Designing a minibinder against FliS

The target is the flagellar secretion chaperone FliS from Gammaproteobacteria.

Target sequence: MLDFAQGYQAYQHTSVNVKASGADIHSLVLMLFEGFLDELARVEGHIQAKRFDKKAAGVEKLLKILGGLDASLDQEKGGEVALNMHNLYQHCGHSILRASMKNNIAELEHVREVMTNLQEGWQGLLNKA

Starting binder: SDLEELIEELGEEVKEELEEDPELVHEVLMEALVKIVEKGGIVSMEDVAEALKKLRKIEEGFEEGELDIDEVVEKVKEVLREFVENQ

Computed backbone of the complex, before any changes:
């Protein structure tokens, strides 16, 4: 089980650099989770409606969001939690690619569960700050 | 390397499948990328997204008649090699 308090720490080193650039990393991470889930729902709709051009563009966006989340992890200071989050993002990316190849939304349900849990955990930590 | 051998195999598969049914170009190219990504294990998802974007352009060129099957195969192999080299 992912410890969301340690997940918050996995991004805190990046927060120092982002604040120097005028942005709050914790709000940016939450916005990325929200944007991911919104886009995932759109991709599911595109697959079901056979709008494959729009599905392809949505899949690219989902993978870029995952890449941004993954690249922002501080593996040295985030420890096991950062490694677990990295592995979750990798798993989600592979599942999205397979769903896109098969034009089948079955694997996307688990992706939504993982990312919803991360979003809710992240929001909970921010609410307690 | 094993990934270079797979790229050559995938190029042959792409050619064979497009010769059988050219309307499946999207599915054929997607399958090639999926196989490379799954063989690679841990990969940059941003690089996967860029490879997808490049494959879409190849698909469009094929559908518009700008590229023949041999040109598609060579461009797909180039995309896959660039992806592998970036990992």
């Amino acid at each position: 089980m992912l410890d969301f308090a340690q997940g918050y720490q996995a991004y805190q080193h990046t927060s120092v650099n982002v604040k120097a650039s005028g942005a709050d990393i914790h709000s940016l991470v939450l916005m990325l989770f929200e944007g991911f889930l919104d886009e995932l729902a759109r991709v599911e709709g595109h697959i079901q409606a056979k709008r494959f051009d729009k599905k392809a563009a949505g899949v690219e966006k989902l993978l870029k969001i995952l890449g941004g989340l993954d690249a922002s992890l501080d593996q040295e200071k985030g420890g096991e939690v950062a490694l677990n989050m990295h592995n979750l993002y990798q798993h989600c990316g592979h599942s999205i690619l397979r769903a896109s190849m098969k034009n089948n939304i079955a694997e996307l349900e688990h992706v939504r569960e993982v990312m919803t849990n991360l979003q809710e955990g992240w929001q909970g930590l921010l609410n307690k700050a | 390397s094993d990934l270079e051998e797979l790229i050559e195999e995938l190029g042959e598969e792409v050619k064979e499948e497009l010769e059988e049914d050219p309307e499946l170009v999207h599915e054929v190219l997607m399958e090639a990328l999926v196989k490379i990504v799954e063989k690679g294990g841990i990969v940059s998802m941003e690089d996967v997204a860029e490879a997808l974007k490049k494959l879409r352009k190849i698909e469009e060129g094929f559908e518009e008649g700008e590229l023949d099957i041999d040109e598609v195969v060579e461009k797909v192999k180039e995309v896959l090699r660039e992806f592998v080299e970036n990992q």

Every structure and binding outcome here is a computed prediction, with nothing measured by experiment.

1. Suppose we introduce Glu31Asn + Leu52Ile into the binder: what happens to binding? Predicted binding falls sharply. Glu31 originally rests against target Met101, and Leu52 against target Glu60 and Leu97. The mutant cannot be placed reliably, so its contacts cannot tell us which change is responsible.

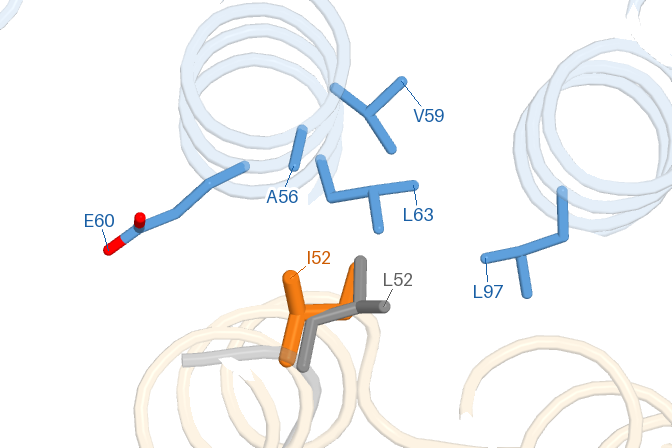
Leu52Ile near target Glu60 and Leu97, with the old side chain gray, the new one orange and target residues blue. Here and below, any dashes link polar atoms that lie close in one sampled model; the text follows the consensus of the predictions, so the two can differ.

2. Is binding preserved, improved or reduced following Gly41Ser? Reduced, by prediction. The loop glycine's backbone hydrogen bond to target His94 disappears, and serine only grazes target Gln90. Binder Val37 gains contact with His94, while binder Glu50 loses its salt bridge to target Lys64. Glycine may allow a backbone shape that serine disfavors.

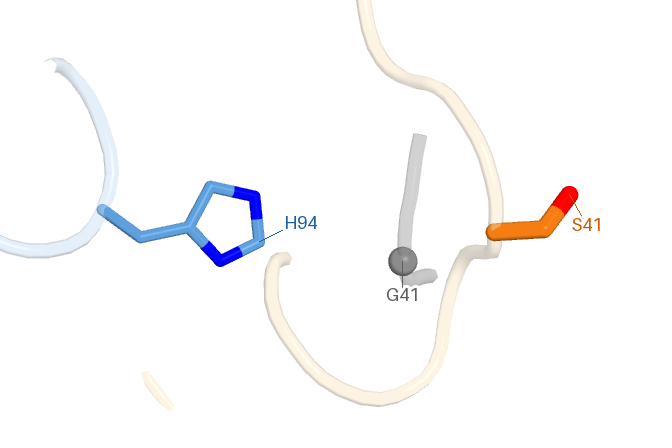
Gly41Ser beside target His94.

3. Is Glu31Gly + Glu38Tyr + Leu52Val an improvement over the incumbent, still the starting design? No, it is a large predicted step backward, with no dependable bound structure. Tyrosine cannot reproduce Glu38's salt bridge to target Arg98, and glycine and valine suit helices poorly, so any of the three could contribute.

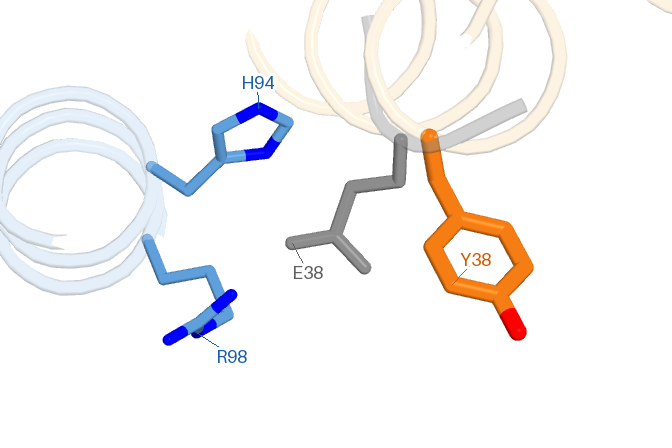
Glu38Tyr laid onto the earlier pose, near target His94 and Arg98.

4. What happens if we introduce Ile42Glu + Lys53Gln? Predicted binding increases, and this mutant becomes the incumbent. Glu42 keeps isoleucine's contact with target Gln90 and adds a hydrogen bond to target His86, plausibly a better match for this polar patch. Position 53 skims target Glu60 either way, and binder Glu50 loses its salt bridge. Neither change is tested alone.

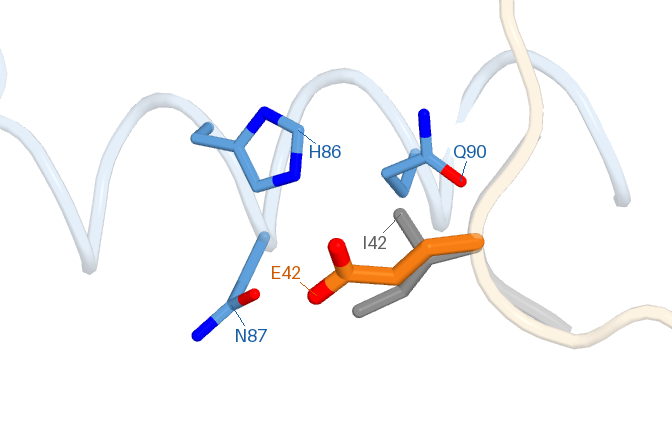
Ile42Glu beside target His86, Asn87 and Gln90.

5. Does Met45Trp preserve, improve or reduce binding? It improves predicted binding and is carried forward. In the binder's third helix, methionine touches target Leu66, Gln90 and Gly93. Tryptophan also reaches target Leu63, His94 and Leu97, and hydrogen-bonds to the backbone of target Tyr89. Its broad ring probably fills the space over Gly93, outweighing the loss of binder Gly41's hydrogen bond.

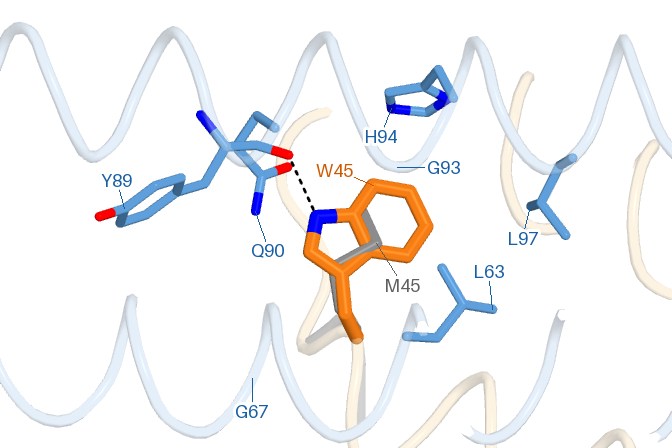
Met45Trp among target Leu63, Tyr89, Gly93, His94 and Leu97.

6. Does His26Ala + Glu31Arg + Gln53Arg beat the incumbent? Yes, it is a predicted improvement, and all three changes are kept. His26 hardly meets target Ala56, whereas Ala26 settles against target Phe52, joined by binder Leu24 and Glu27. Glu27 also gains a salt bridge to target Lys55. Positions 31 and 53 keep their target partners, Met101 and Glu60. Small alanine may let the second helix approach more closely, though its effect is not isolated.

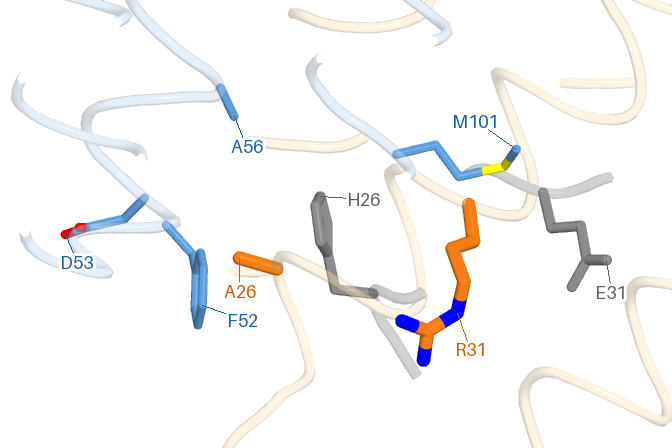
His26Ala and Glu31Arg with target Phe52, Ala56 and Met101.

7. If we make Glu27Asn + Met30Ala, how does binding respond? It decreases in the prediction. Glu27 engages target Phe52, Lys55 and Asn103, and Met30 lies against target Ala56, Val59 and Ser100. Neither replacement holds a lasting contact, and binder Leu24 and Ala26 leave Phe52. Lost reach and charge are likely causes.

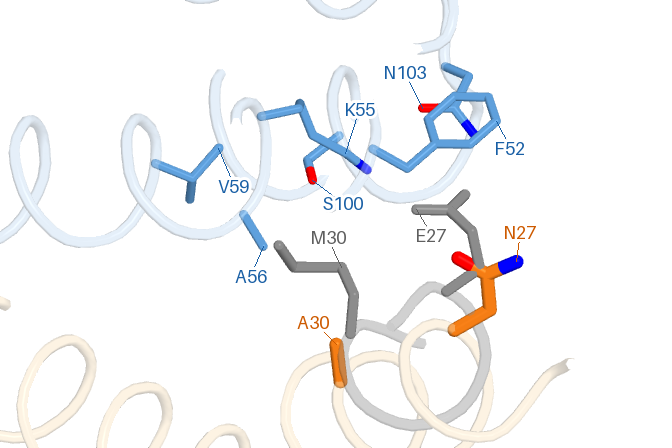
Glu27Asn and Met30Ala near target Phe52, Lys55, Val59 and Ser100.

8. Is binding preserved, improved or reduced after Glu27Arg + Arg31Tyr + Glu38Gln? Reduced, as modelled. Tyr31 still touches target Met101, but Gln38 lacks glutamate's hydrogen bond to target His94, and Arg27 gives up target Phe52, Lys55 and Asn103. Binder Leu24 and Ala26 again leave Phe52. Repulsion between Arg27 and Lys55 may contribute.

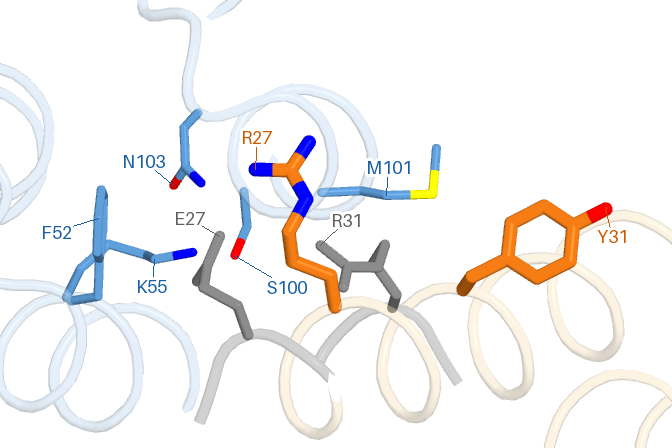
Glu27Arg and Arg31Tyr near target Phe52, Lys55 and Met101.

9. Is Glu42Gly + Ala49Gly + Arg56Gly better than the incumbent? No, predicted binding is far weaker. Position 42 loses its hydrogen bond to target His86, position 49 its packing against target Leu63 and Lys64, and position 56 its salt bridge to target Glu60. The binder shifts and lets go of target Phe52. Two new glycines may also loosen its third helix.

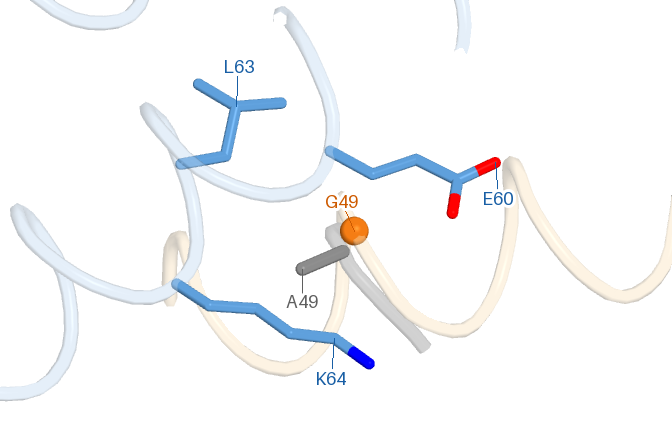
Ala49Gly beside target Glu60, Leu63 and Lys64.

10. What does introducing Glu59Tyr do to binding? Predicted binding stays put, and the incumbent remains. Tyrosine leans on target Asp53, which glutamate only brushes, but this extra contact appears to be worth little.

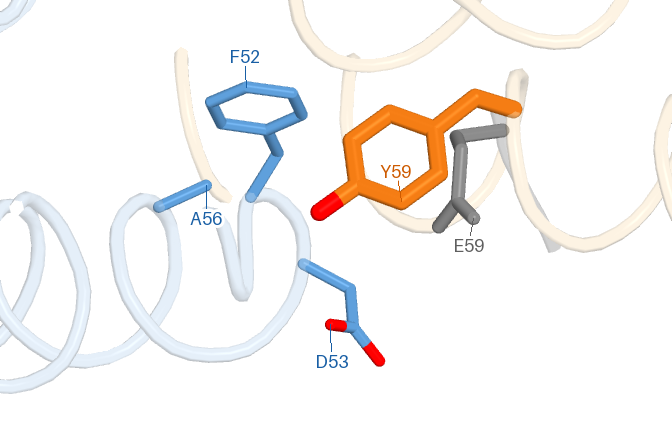
Glu59Tyr near target Phe52, Asp53 and Ala56.

11. Does Ala26Val + Glu42Arg leave binding preserved, improved or reduced? Preserved, by prediction, and the mutant is not adopted. Val26 still meets target Phe52, while Arg42 keeps target His86 and Gln90 and adds a hydrogen bond to target Asn87. Binder Met30 and Leu52 lose some packing. The tolerated charge reversal suggests that hydrogen bonding matters more than charge at position 42.

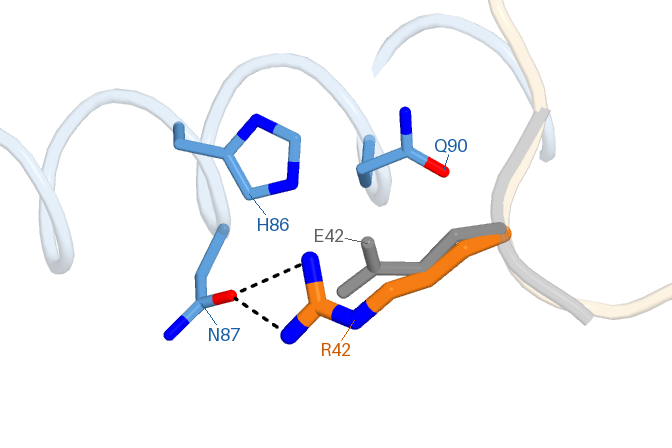
Glu42Arg with target His86, Asn87 and Gln90.

12. Does Arg31Tyr + Glu38Asp + Glu42Asp improve on the incumbent? No, it is predicted to be on par and is set aside. Tyr31 retains target Met101, and Asp42 still hydrogen-bonds to target His86. The shorter Asp38 scarcely reaches target His94, suggesting that Glu38's hydrogen bond is dispensable.

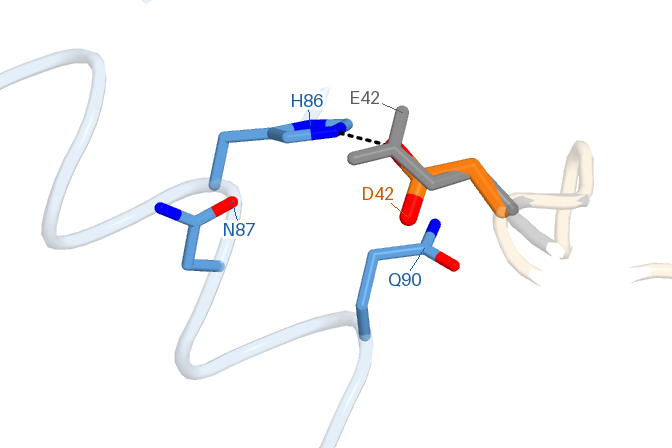
Glu42Asp with target His86, Asn87 and Gln90.

13. Suppose we try Glu46Ile + Arg53Ala: what follows? Predicted binding drops steeply, and no trustworthy placement emerges. In the incumbent, Glu46 only grazes target Leu63 and Gly67, while Arg53 lies against target Glu60. Removing a positive charge near that acid might hurt, but these modest contacts do not explain so large a loss.

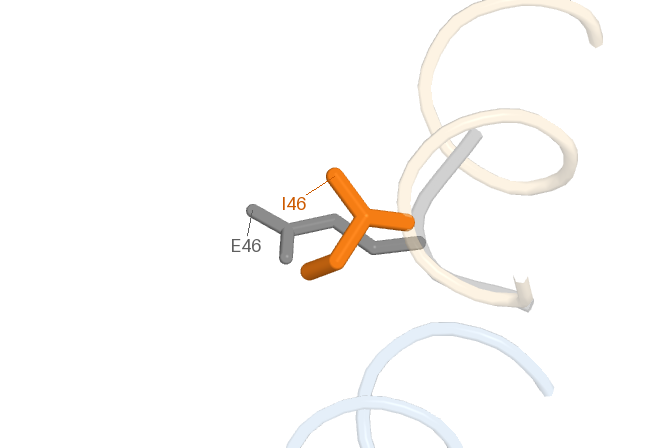
Glu46Ile laid onto the earlier pose, with no target residue close enough to draw.

14. Is binding preserved, improved or reduced with Val37Thr + Glu42Asn? Preserved, as computed, so the incumbent stands. Threonine, shaped much like valine, keeps contact with target Leu97, and neutral Asn42 hydrogen-bonds to target Gln90 as well as His86. Binder Glu38 loses target His94, again with no evident net cost.

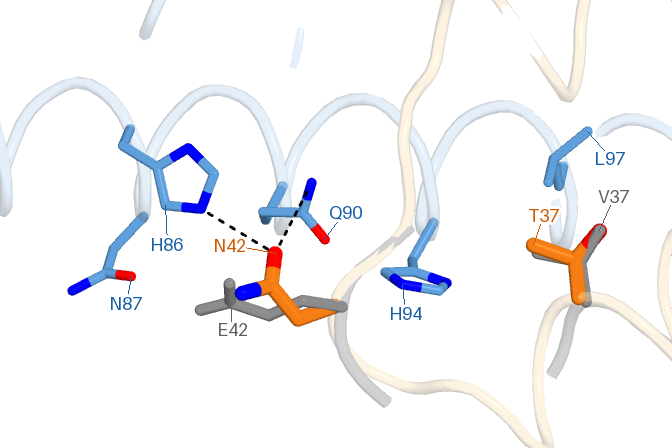
Val37Thr and Glu42Asn near target His86, Gln90 and Leu97.

15. Is Met30Tyr an advance on the incumbent? No, it is a major predicted setback. Tyrosine keeps target Val59 and Ser100, hydrogen-bonds to the latter, and trades target Ala56 for Met101. Binder Leu24 loses target Phe52. The rigid ring may fit less well than flexible methionine, although the contacts hardly account for the size of the drop.

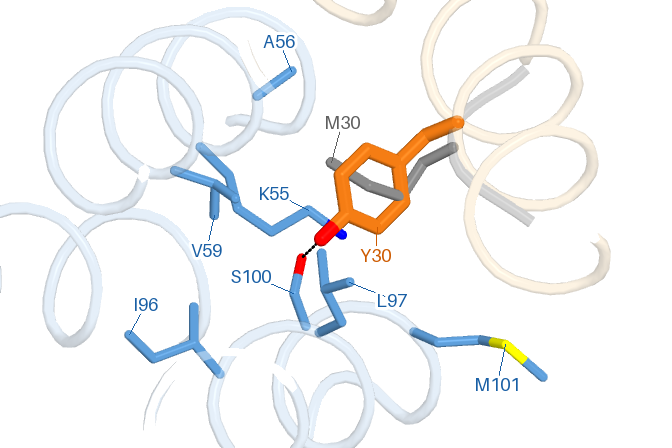
Met30Tyr among target Ala56, Val59, Ser100 and Met101.

16. What happens with Glu38Arg + Val43Pro + Leu52Asp? Predicted binding decreases greatly, leaving no reliable complex to inspect. Arg38 replaces a partner of target His94 with a positive charge near target Arg98. Proline may disrupt Val43's backbone hydrogen bond to target Gln90. Asp52 puts an acid where leucine touches target Ala56, Val59 and Glu60. Any of these could be costly.

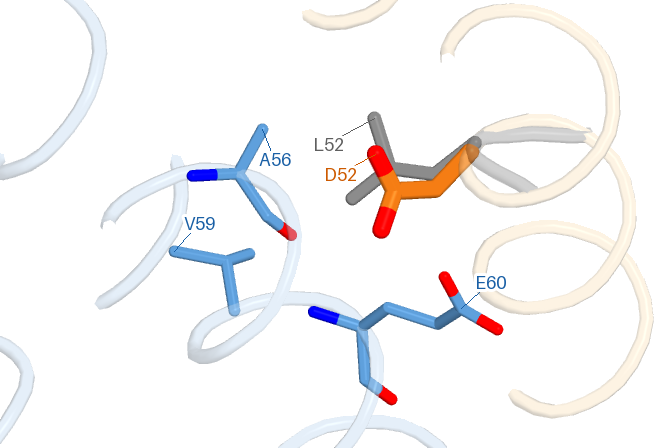
Leu52Asp laid onto the earlier pose, near target Ala56, Val59 and Glu60.

17. Does Trp45Ile + Arg53Met preserve, improve or reduce binding? It greatly reduces predicted binding, and the binder sits differently. Ile45 meets target Met31 and Ile65 instead of the site around target Gly93, while position 53 moves from target Glu60 to Gly67 and Ala71. Losing tryptophan plausibly removes an anchor, though both changes may matter.

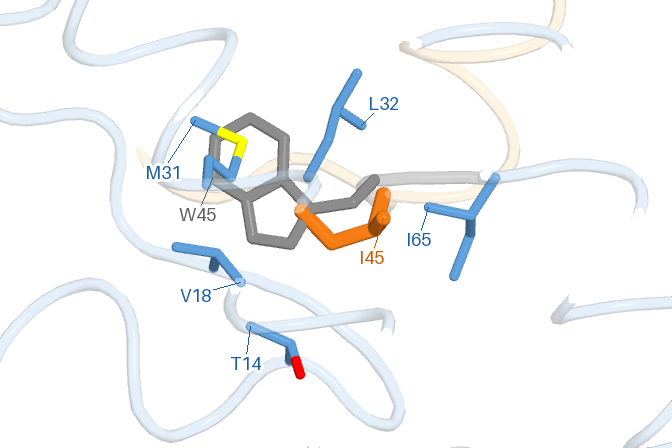
Trp45Ile near target Met31 and Ile65, with the old binder laid onto the new pose.

18. Does Arg53His outdo the incumbent? No, predicted binding is about level, and arginine stays. Histidine keeps the contact with target Glu60 and adds a hydrogen bond to it. Since histidine is usually neutral, a full positive charge may be unnecessary here.

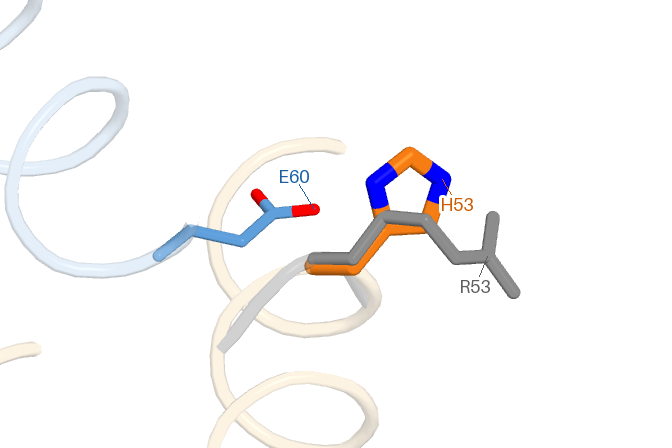
Arg53His beside target Glu60.

19. If we introduce Leu52Trp, what becomes of binding? It holds steady in the prediction, so leucine stays. Tryptophan keeps target Ala56, Val59 and Glu60, adds target Leu63 and Leu97, and hydrogen-bonds to Ala56's backbone. Meanwhile, binder Met30 loses target Val59 and Ser100, and binder Val48 loses Leu63, so the ring's gains may come at its neighbors' expense.

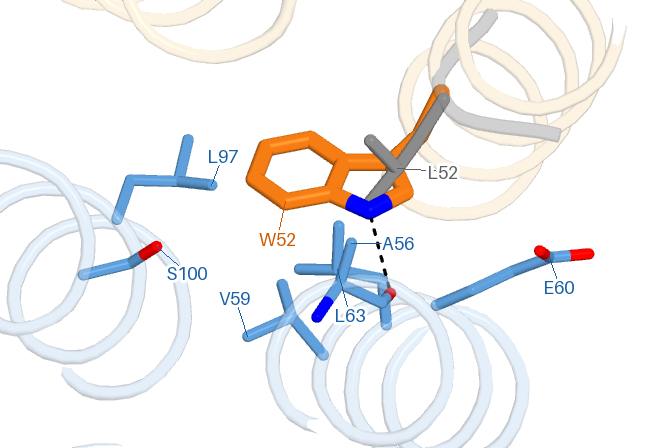
Leu52Trp among target Ala56, Val59, Glu60, Leu63 and Leu97.

The best design is mutant 6, which carries His26Ala + Glu31Arg + Ile42Glu + Met45Trp + Lys53Arg and is predicted to bind far better than the start.

Final binder: SDLEELIEELGEEVKEELEEDPELVAEVLMRALVKIVEKGGEVSWEDVAEALRKLRKIEEGFEEGELDIDEVVEKVKEVLREFVENQ

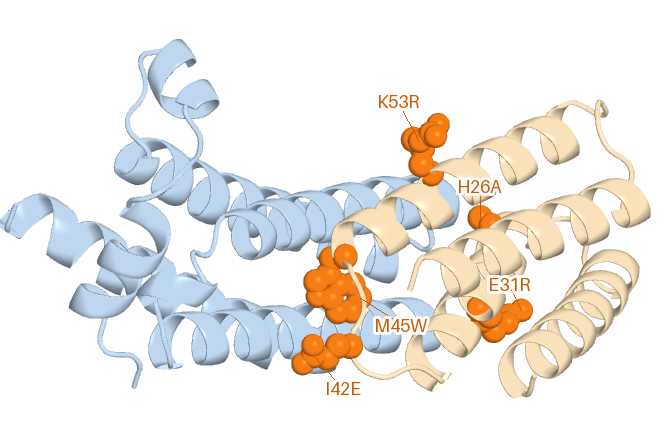
The final complex, with the target pale blue, the binder pale orange and side chains that differ from the start as orange spheres.

What, then, does FliS want from a binder? The predictions favor tryptophan at binder position 45, spanning target Leu63, Gly93 and Leu97, the only gain traced to a single change. Binder Val34, Val37, Val48, Ala49 and Leu52 supply the surrounding nonpolar packing. Toward target Phe52 and Lys55, the favored binder has a small residue at 26, glutamate at 27 and flexible methionine at 30. In its loop, it has glycine at 41 and a hydrogen-bonding side chain at 42, charged or neutral, for target His86. Facing target Glu60, it has arginine at 56 and arginine or histidine at 53.

The predictions disfavor serine at binder position 41 and, strongly, tyrosine at 30. Combined changes also caution, less conclusively, against shrinking 30 or 45, removing the acid at 27, putting isoleucine, valine or aspartate at 52, and adding glycines to the contacting helices. Extra contacts alone, as at 52 and 59, need not improve predicted binding.